# A nanobody against the helical face of the exodeoxyribonuclease 7 small subunit

A glutamate projected from the middle of the binding site, and the starting nanobody curled the backbone of its CDR2 loop around it. The target was the small subunit of exodeoxyribonuclease 7 from the Bacteroidota/Chlorobiota group. Every structure and binding outcome here came from computation, not from experiment.

Target sequence: MSKKEQKNSFESSLKRLEKIVETLEQGEVSLEDSLSLFEEGIHLSKECLETLNKAELKIKQLTKNLNGKFQLTDFEEQ

Starting nanobody, numbered sequentially rather than by an antibody scheme: QVQLVESGGGLVQAGGSLRLSCTASGRTDDTAWMAWFRQAPGKERDRVSAIGATGAGTWYHDSVKGRFTISRDNAKNTVYLQMNSLKPEDTAVYYCAAIEDYRFSRPSDYDYWGQGTQVTVSS

This is the structural model for those sequences.
Amino acid sequence: MSKKEQKNSFESSLKRLEKIVETLEQGEVSLEDSLSLFEEGIHLSKECLETLNKAELKIKQLTKNLNGKFQLTDFEEQ
Amino acid sequence: QVQLVESGGGLVQAGGSLRLSCTASGRTDDTAWMAWFRQAPGKERDRVSAIGATGAGTWYHDSVKGRFTISRDNAKNTVYLQMNSLKPEDTAVYYCAAIEDYRFSRPSDYDYWGQGTQVTVSS
């Protein structure tokens, strides 16, 4: 399920990013493997930031709904 | 616990193509880095290609660069190895392997292994 996968992906992505940094800091990885890890880390960081931005938007929408019954334009563009 | 199941091996003529699949089940968090290894009779198990969880971090052994492509479909928890321009020296048992902590150059660094699938390339 997409939503469940996204939530699990965020925590997993952050954990994976932390382990990538640890691995690179140890200095036991070849240059080729280090480049592969770095590329993976860039994409994990991007995914984490995107997830945080989406979560922030959802929290702001929920706060508006709790504060009143004013109509809000729906976020349902999907 | 992660279980890895390979498929797609077989007999093919030199110059031909095969696509191997490796499907992971169980705790997919533990498949942050996945790799294909191969072992010919009497040889050590060698890493052929590897891919990170995002699909962006990839690695290829020099002997397969330009011929093999690794990819990943996380919705299906499956990693693919597209093998083109196959040569007799590519004949081996191919193993899918996974690790959770990114120490990934040696077979001993991998926590989970599939059963292996035979690839035979005839001249």

That glutamate was the target's Glu40, hydrogen-bonded to the nanobody's Ala53, Thr54 and Gly57. In CDR3, Tyr102 lay across the target's Arg16, Lys19, Ile20, Thr23 and Leu37, while framework residues Arg47 and Lys65 formed salt bridges with the target's Asp33 and Glu32. All mutations were in the nanobody, and each mutant was compared with the parent sequence, the best design up to that point.

## CDR2 at Glu40 and CDR3 at Asp33

Gly57→Gln with Ser105→Thr was predicted to weaken binding. Gly57 had bonded to Glu40 through its backbone, and Ser105 had only grazed Asp33. The mutant had no reliable pose. A side chain at 57 may have crowded the loop, though either mutation could have been responsible.

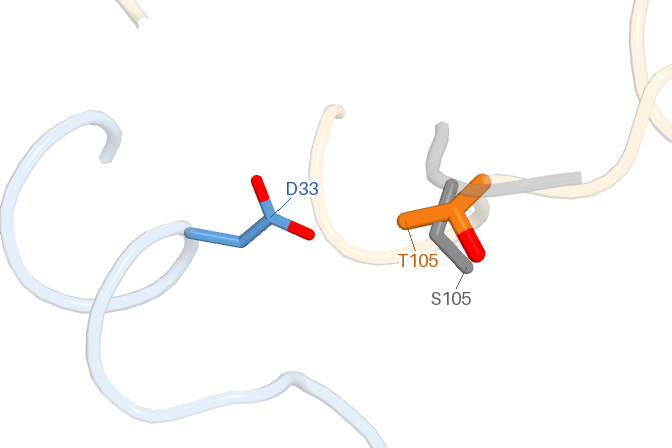
Ser105→Thr beside Asp33, overlaid on the parent's pose, with the old side chain gray, the new one orange and target residues blue. Throughout, dashed lines are the polar contacts of just the one model drawn; the description keeps to bonds found in a majority of the models.

The mutant carrying Thr54→Arg and Glu100→Asp scored below the parent sequence. Thr54 had hydrogen-bonded to Glu40 and nestled against the target's His43 and Leu44, while Glu100 had no lasting contact. Arginine might seem suited to an acidic surface, but it may have been too long here, and no dependable complex emerged.

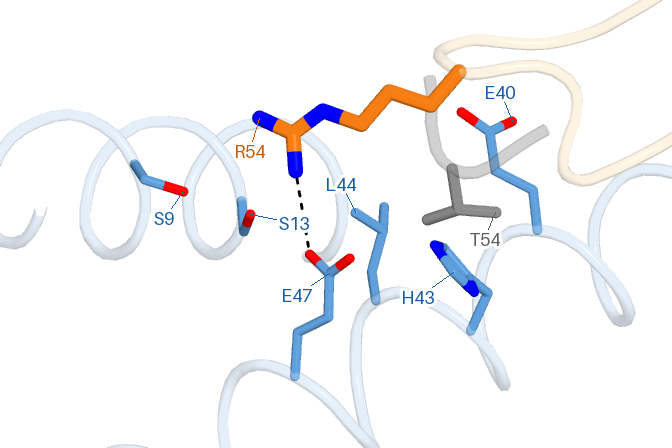
Thr54→Arg near Glu40, His43, Leu44 and Glu47.

Gly52→Glu plus Phe104→Tyr was predicted to be harmful. Gly52 had brushed Glu40, so the new carboxylate risked repulsion, and tyrosine added a hydroxyl to a ring that had rested on Asp33 and Leu37. With the pose uncertain, neither explanation could be checked.

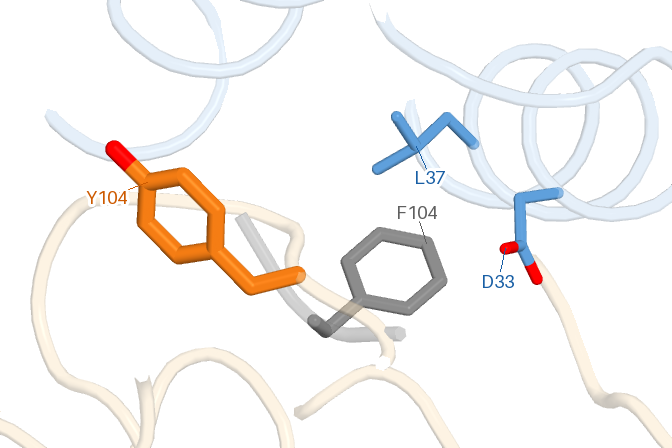
Phe104→Tyr near Asp33 and Leu37, overlaid on the parent's pose.

Combining Gly55→Asn and Gly57→Leu was predicted to destabilize the complex. Both glycines had bordered Glu40, and the mutant could not be placed convincingly. Glycine permits backbone angles that other residues resist, which this turn may have needed.

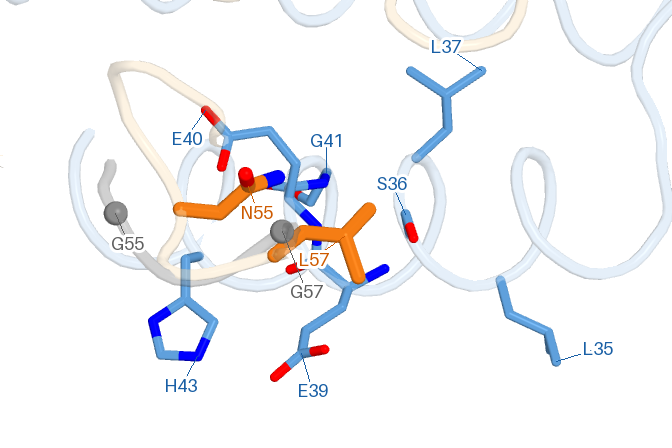
Gly55→Asn and Gly57→Leu near Ser36, Glu39 and Glu40, overlaid on the parent's pose.

## The edges at Arg16, His43 and Asp33

Thr31→Ile with Ala56→Tyr was predicted to boost binding greatly, and this mutant became the parent sequence. In CDR1, Thr31 had made no steady contact, whereas Ile31 bonded through its backbone to Arg16. Tyr102 also gained a hydrogen bond to that arginine as Ala53 lost touch with it. Ala56 had rested on the target's Glu39 and His43, and the larger Tyr56 covered Glu40, His43 and Leu44 and hydrogen-bonded to Glu47. This mutant alone could not apportion the credit.

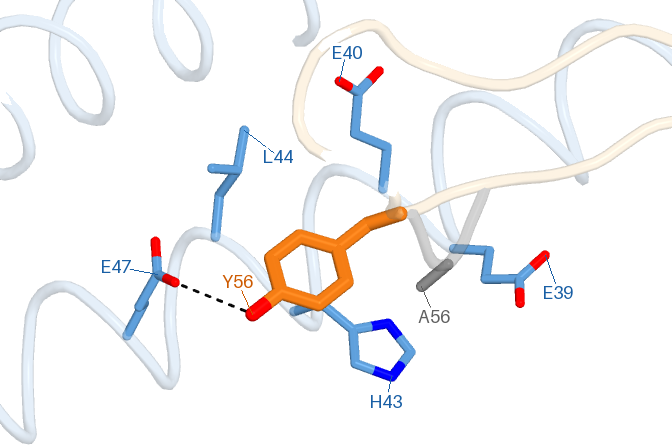
Ala56→Tyr among Glu39, Glu40, His43, Leu44 and Glu47.

Tyr56→Phe with Ser105→Pro scored far below the new parent. Phenylalanine lacked the hydroxyl that could bond to Glu47, and proline may have strained CDR3 beside Asp33. No trustworthy pose remained to distinguish these possibilities.

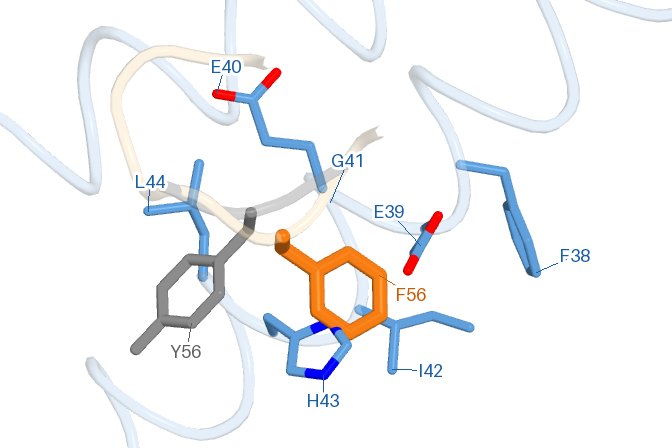
Tyr56→Phe near Glu40, His43 and Leu44, overlaid on the parent's pose.

Ser105→Ala was predicted to be helpful and was carried forward. Alanine skimmed Asp33 just as serine had, so the contacts did not explain the gain.

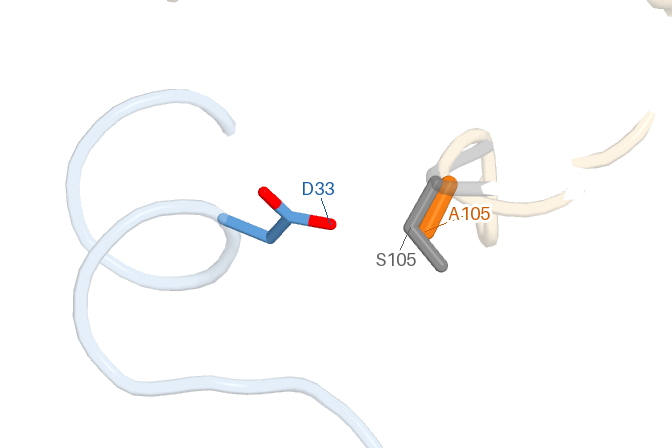
Ser105→Ala beside Asp33.

Tyr56→Ala together with Pro107→Ala was predicted to strengthen binding, and both mutations entered the parent sequence. By then Tyr56 had been leaning only on His43, a contact alanine preserved, which suggested that the ring was dispensable. Neither residue at 107 touched the target steadily. Thr54 gained packing against His43, and Phe104 drew away from Leu37.

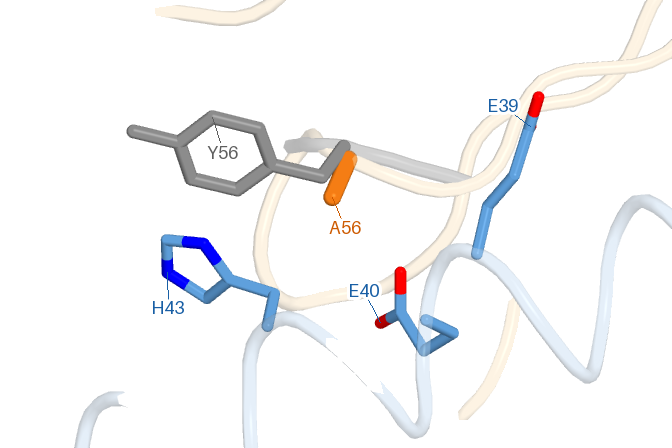
Tyr56→Ala near Glu39, Glu40 and His43.

## The CDR1 and CDR2 backbones

Ile31→Pro paired with Gly57→Ala was predicted to diminish binding sharply. Both original residues had made backbone hydrogen bonds, to Arg16 and Glu40 respectively. The replacements would have narrowed the shapes available to each loop, a plausible reason why no credible pose was found.

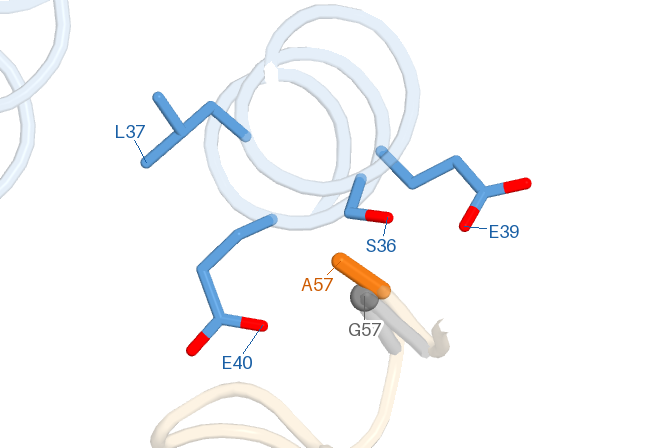
Gly57→Ala near Ser36, Leu37, Glu39 and Glu40, overlaid on the parent's pose.

On its own, Gly55→Thr was predicted to be very harmful. Gly55 had scarcely touched Glu40, yet the mutant had no well-defined pose. The glycine probably served the shape of the turn more than any direct contact.

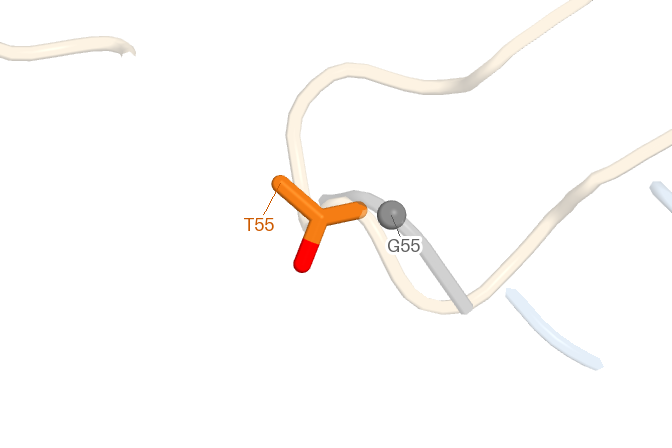
Gly55→Thr, with no target residue close enough to draw.

The reversion Ile31→Thr scored well below the parent sequence. Position 31 and Tyr102 both lost their hydrogen bonds to Arg16, and the nanobody's Thr58 lost its backbone bond to Glu39. New packing of Trp33 on Glu40 and Phe104 on Leu37 did not compensate. This isolated the value of isoleucine, whose side chain perhaps positioned the CDR1 backbone to meet the arginine.

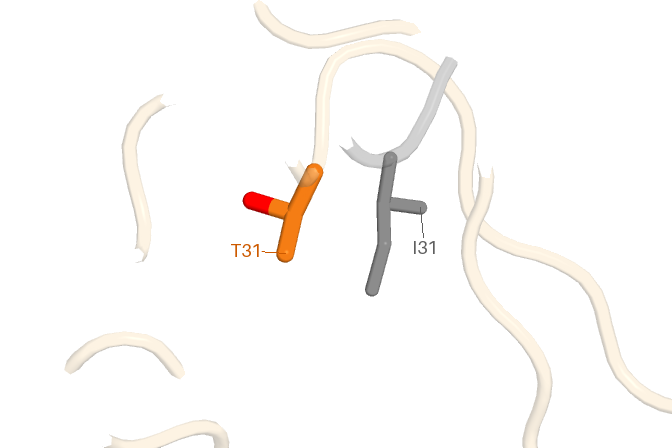
Ile31→Thr, with no target residue within drawing range.

## CDR3 over Ile20 and Leu37

Tyr102→His with Phe104→Ala was predicted to destabilize the complex severely. Tyr102 had bonded to Arg16 and covered the patch around Ile20, and Phe104 had lain against Asp33 and Ser36. Shrinking both removed much of the loop's aromatic surface, and the mutant could not be positioned reliably.

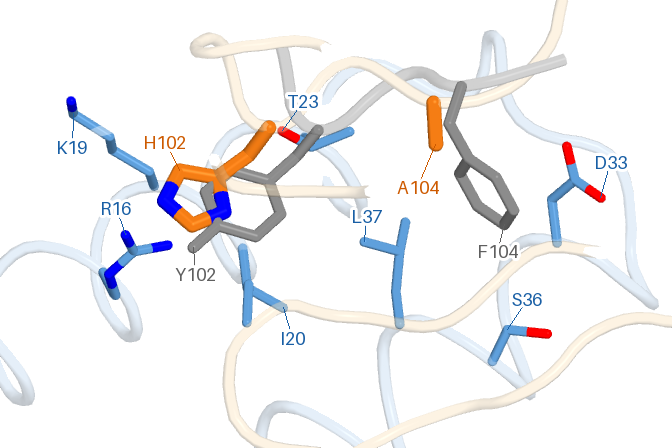
Tyr102→His and Phe104→Ala near Arg16, Ile20, Asp33 and Leu37, overlaid on the parent's pose.

A large drop in binding was predicted for Gly55→Asp with Tyr102→Met. Aspartate put a negative charge in the turn beside Glu40, and methionine lacked tyrosine's hydroxyl. The pose was unresolved, and losing the glycine might have been enough to account for that.

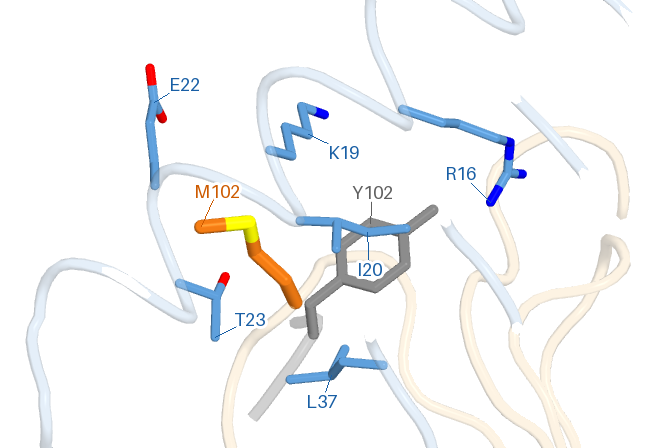
Tyr102→Met near Arg16, Lys19, Ile20, Thr23 and Leu37, overlaid on the parent's pose.

Tyr102→Pro was predicted to weaken binding drastically. No convincing complex replaced the one in which tyrosine had spanned Arg16 to Leu37. Proline may have distorted the CDR3 backbone as well as giving up that reach.

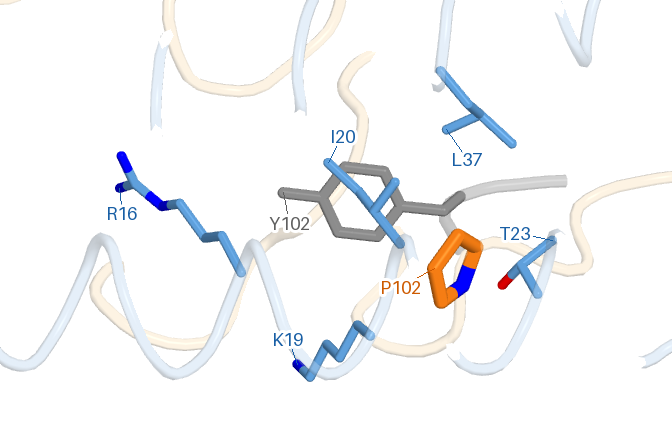
Tyr102→Pro with Arg16, Lys19, Ile20, Thr23 and Leu37.

Asp101→Ser scored far below the parent sequence. Asp101 had made no persistent contact with the target, so the contacts did not explain why the pose became uncertain. It may have supported the loop from within.

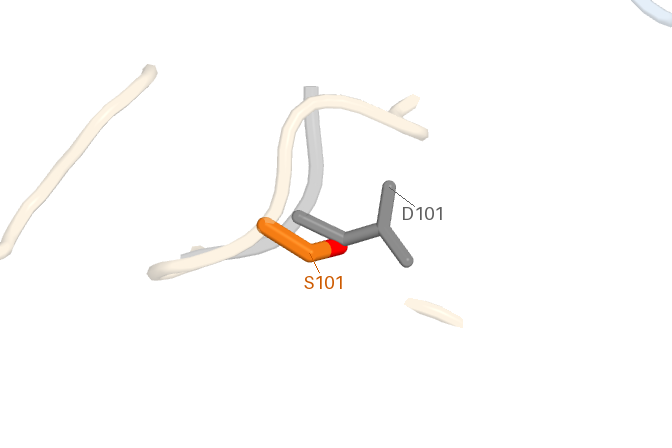
Asp101→Ser overlaid on the parent's pose, with no target residue near enough to show.

Tyr102→Asn was predicted to be harmless, scoring about level with the parent sequence, which was retained. Asparagine gave up Arg16 and Lys19 but still lay against Ile20, Thr23 and Leu37. Phe104 regained Leu37, while the nanobody's Trp59 lost a hydrogen bond to Asp33. An aromatic ring was apparently not essential at 102.

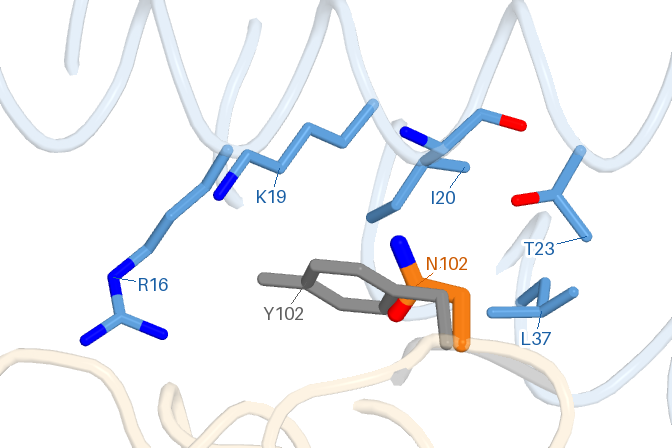
Tyr102→Asn near Arg16, Lys19, Ile20, Thr23 and Leu37.

Tyr102→Trp with Phe104→Thr was predicted to diminish binding substantially. Tryptophan kept Lys19, Ile20 and Leu37 and reached Glu40, but left Arg16 and Thr23. Threonine made only a glancing contact with Asp33. Gly55 and Ala56 gained backbone bonds to Glu40, while the bonds from Thr58 to Glu39 and from Trp59 to Asp33 disappeared. Since asparagine had given up Arg16 without penalty, the bulkier ring or the loss of Phe104 seemed likelier causes.

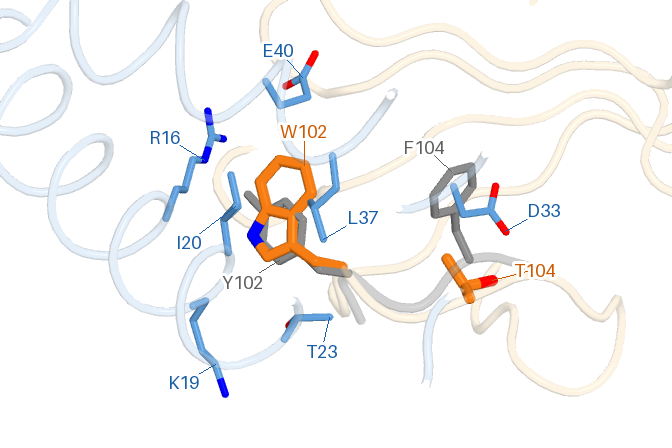
Tyr102→Trp and Phe104→Thr near Lys19, Ile20, Asp33, Leu37 and Glu40.

## The whole interface

The best design carried Thr31→Ile, Ser105→Ala and Pro107→Ala, with position 56 back at alanine. It scored far above the starting nanobody, and its interface was modelled with confidence.

Final sequence: QVQLVESGGGLVQAGGSLRLSCTASGRTDDIAWMAWFRQAPGKERDRVSAIGATGAGTWYHDSVKGRFTISRDNAKNTVYLQMNSLKPEDTAVYYCAAIEDYRFARASDYDYWGQGTQVTVSS

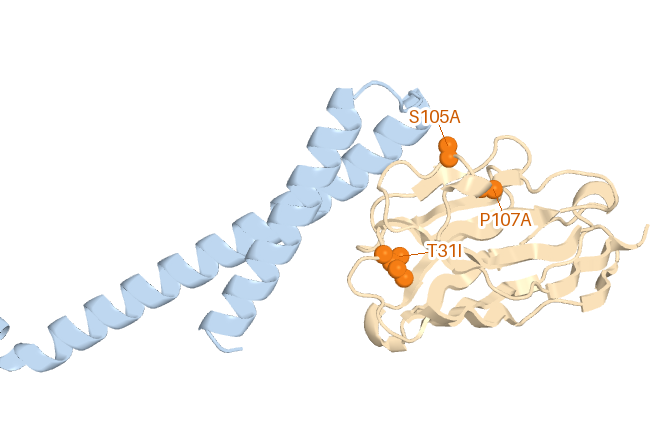
The final complex, with the target pale blue, the nanobody pale orange and side chains that differ from the start as orange spheres.

The predictions favored a compact CDR2 around the target's Glu40, with backbone bonds from Ala53, Thr54 and Gly57, and alanine sufficient at 56. Glycine was preferred at 55. Mutants that altered 52, 54 or 57 also scored lower, although each carried a second mutation. At the target's Arg16, the models favored isoleucine over threonine at 31, with backbone bonds from both Asp29 and Ile31.

In CDR3, tyrosine or asparagine at 102 suited the Ile20, Thr23 and Leu37 patch. Phe104 appeared worth keeping against Asp33 and Ser36, though it was never changed alone. Alanine was favored at 105, and at 107 as part of a pair. Positive side chains met the acidic rim, with Arg47 at Asp33, Lys65 at Glu32 and Arg103 at Glu28, but these went untested, as did the packing of Trp33 and Trp59.

The predictions argued against filling in the CDR2 glycines, placing proline at 102, and replacing Asp101 merely because it made no contact with the target.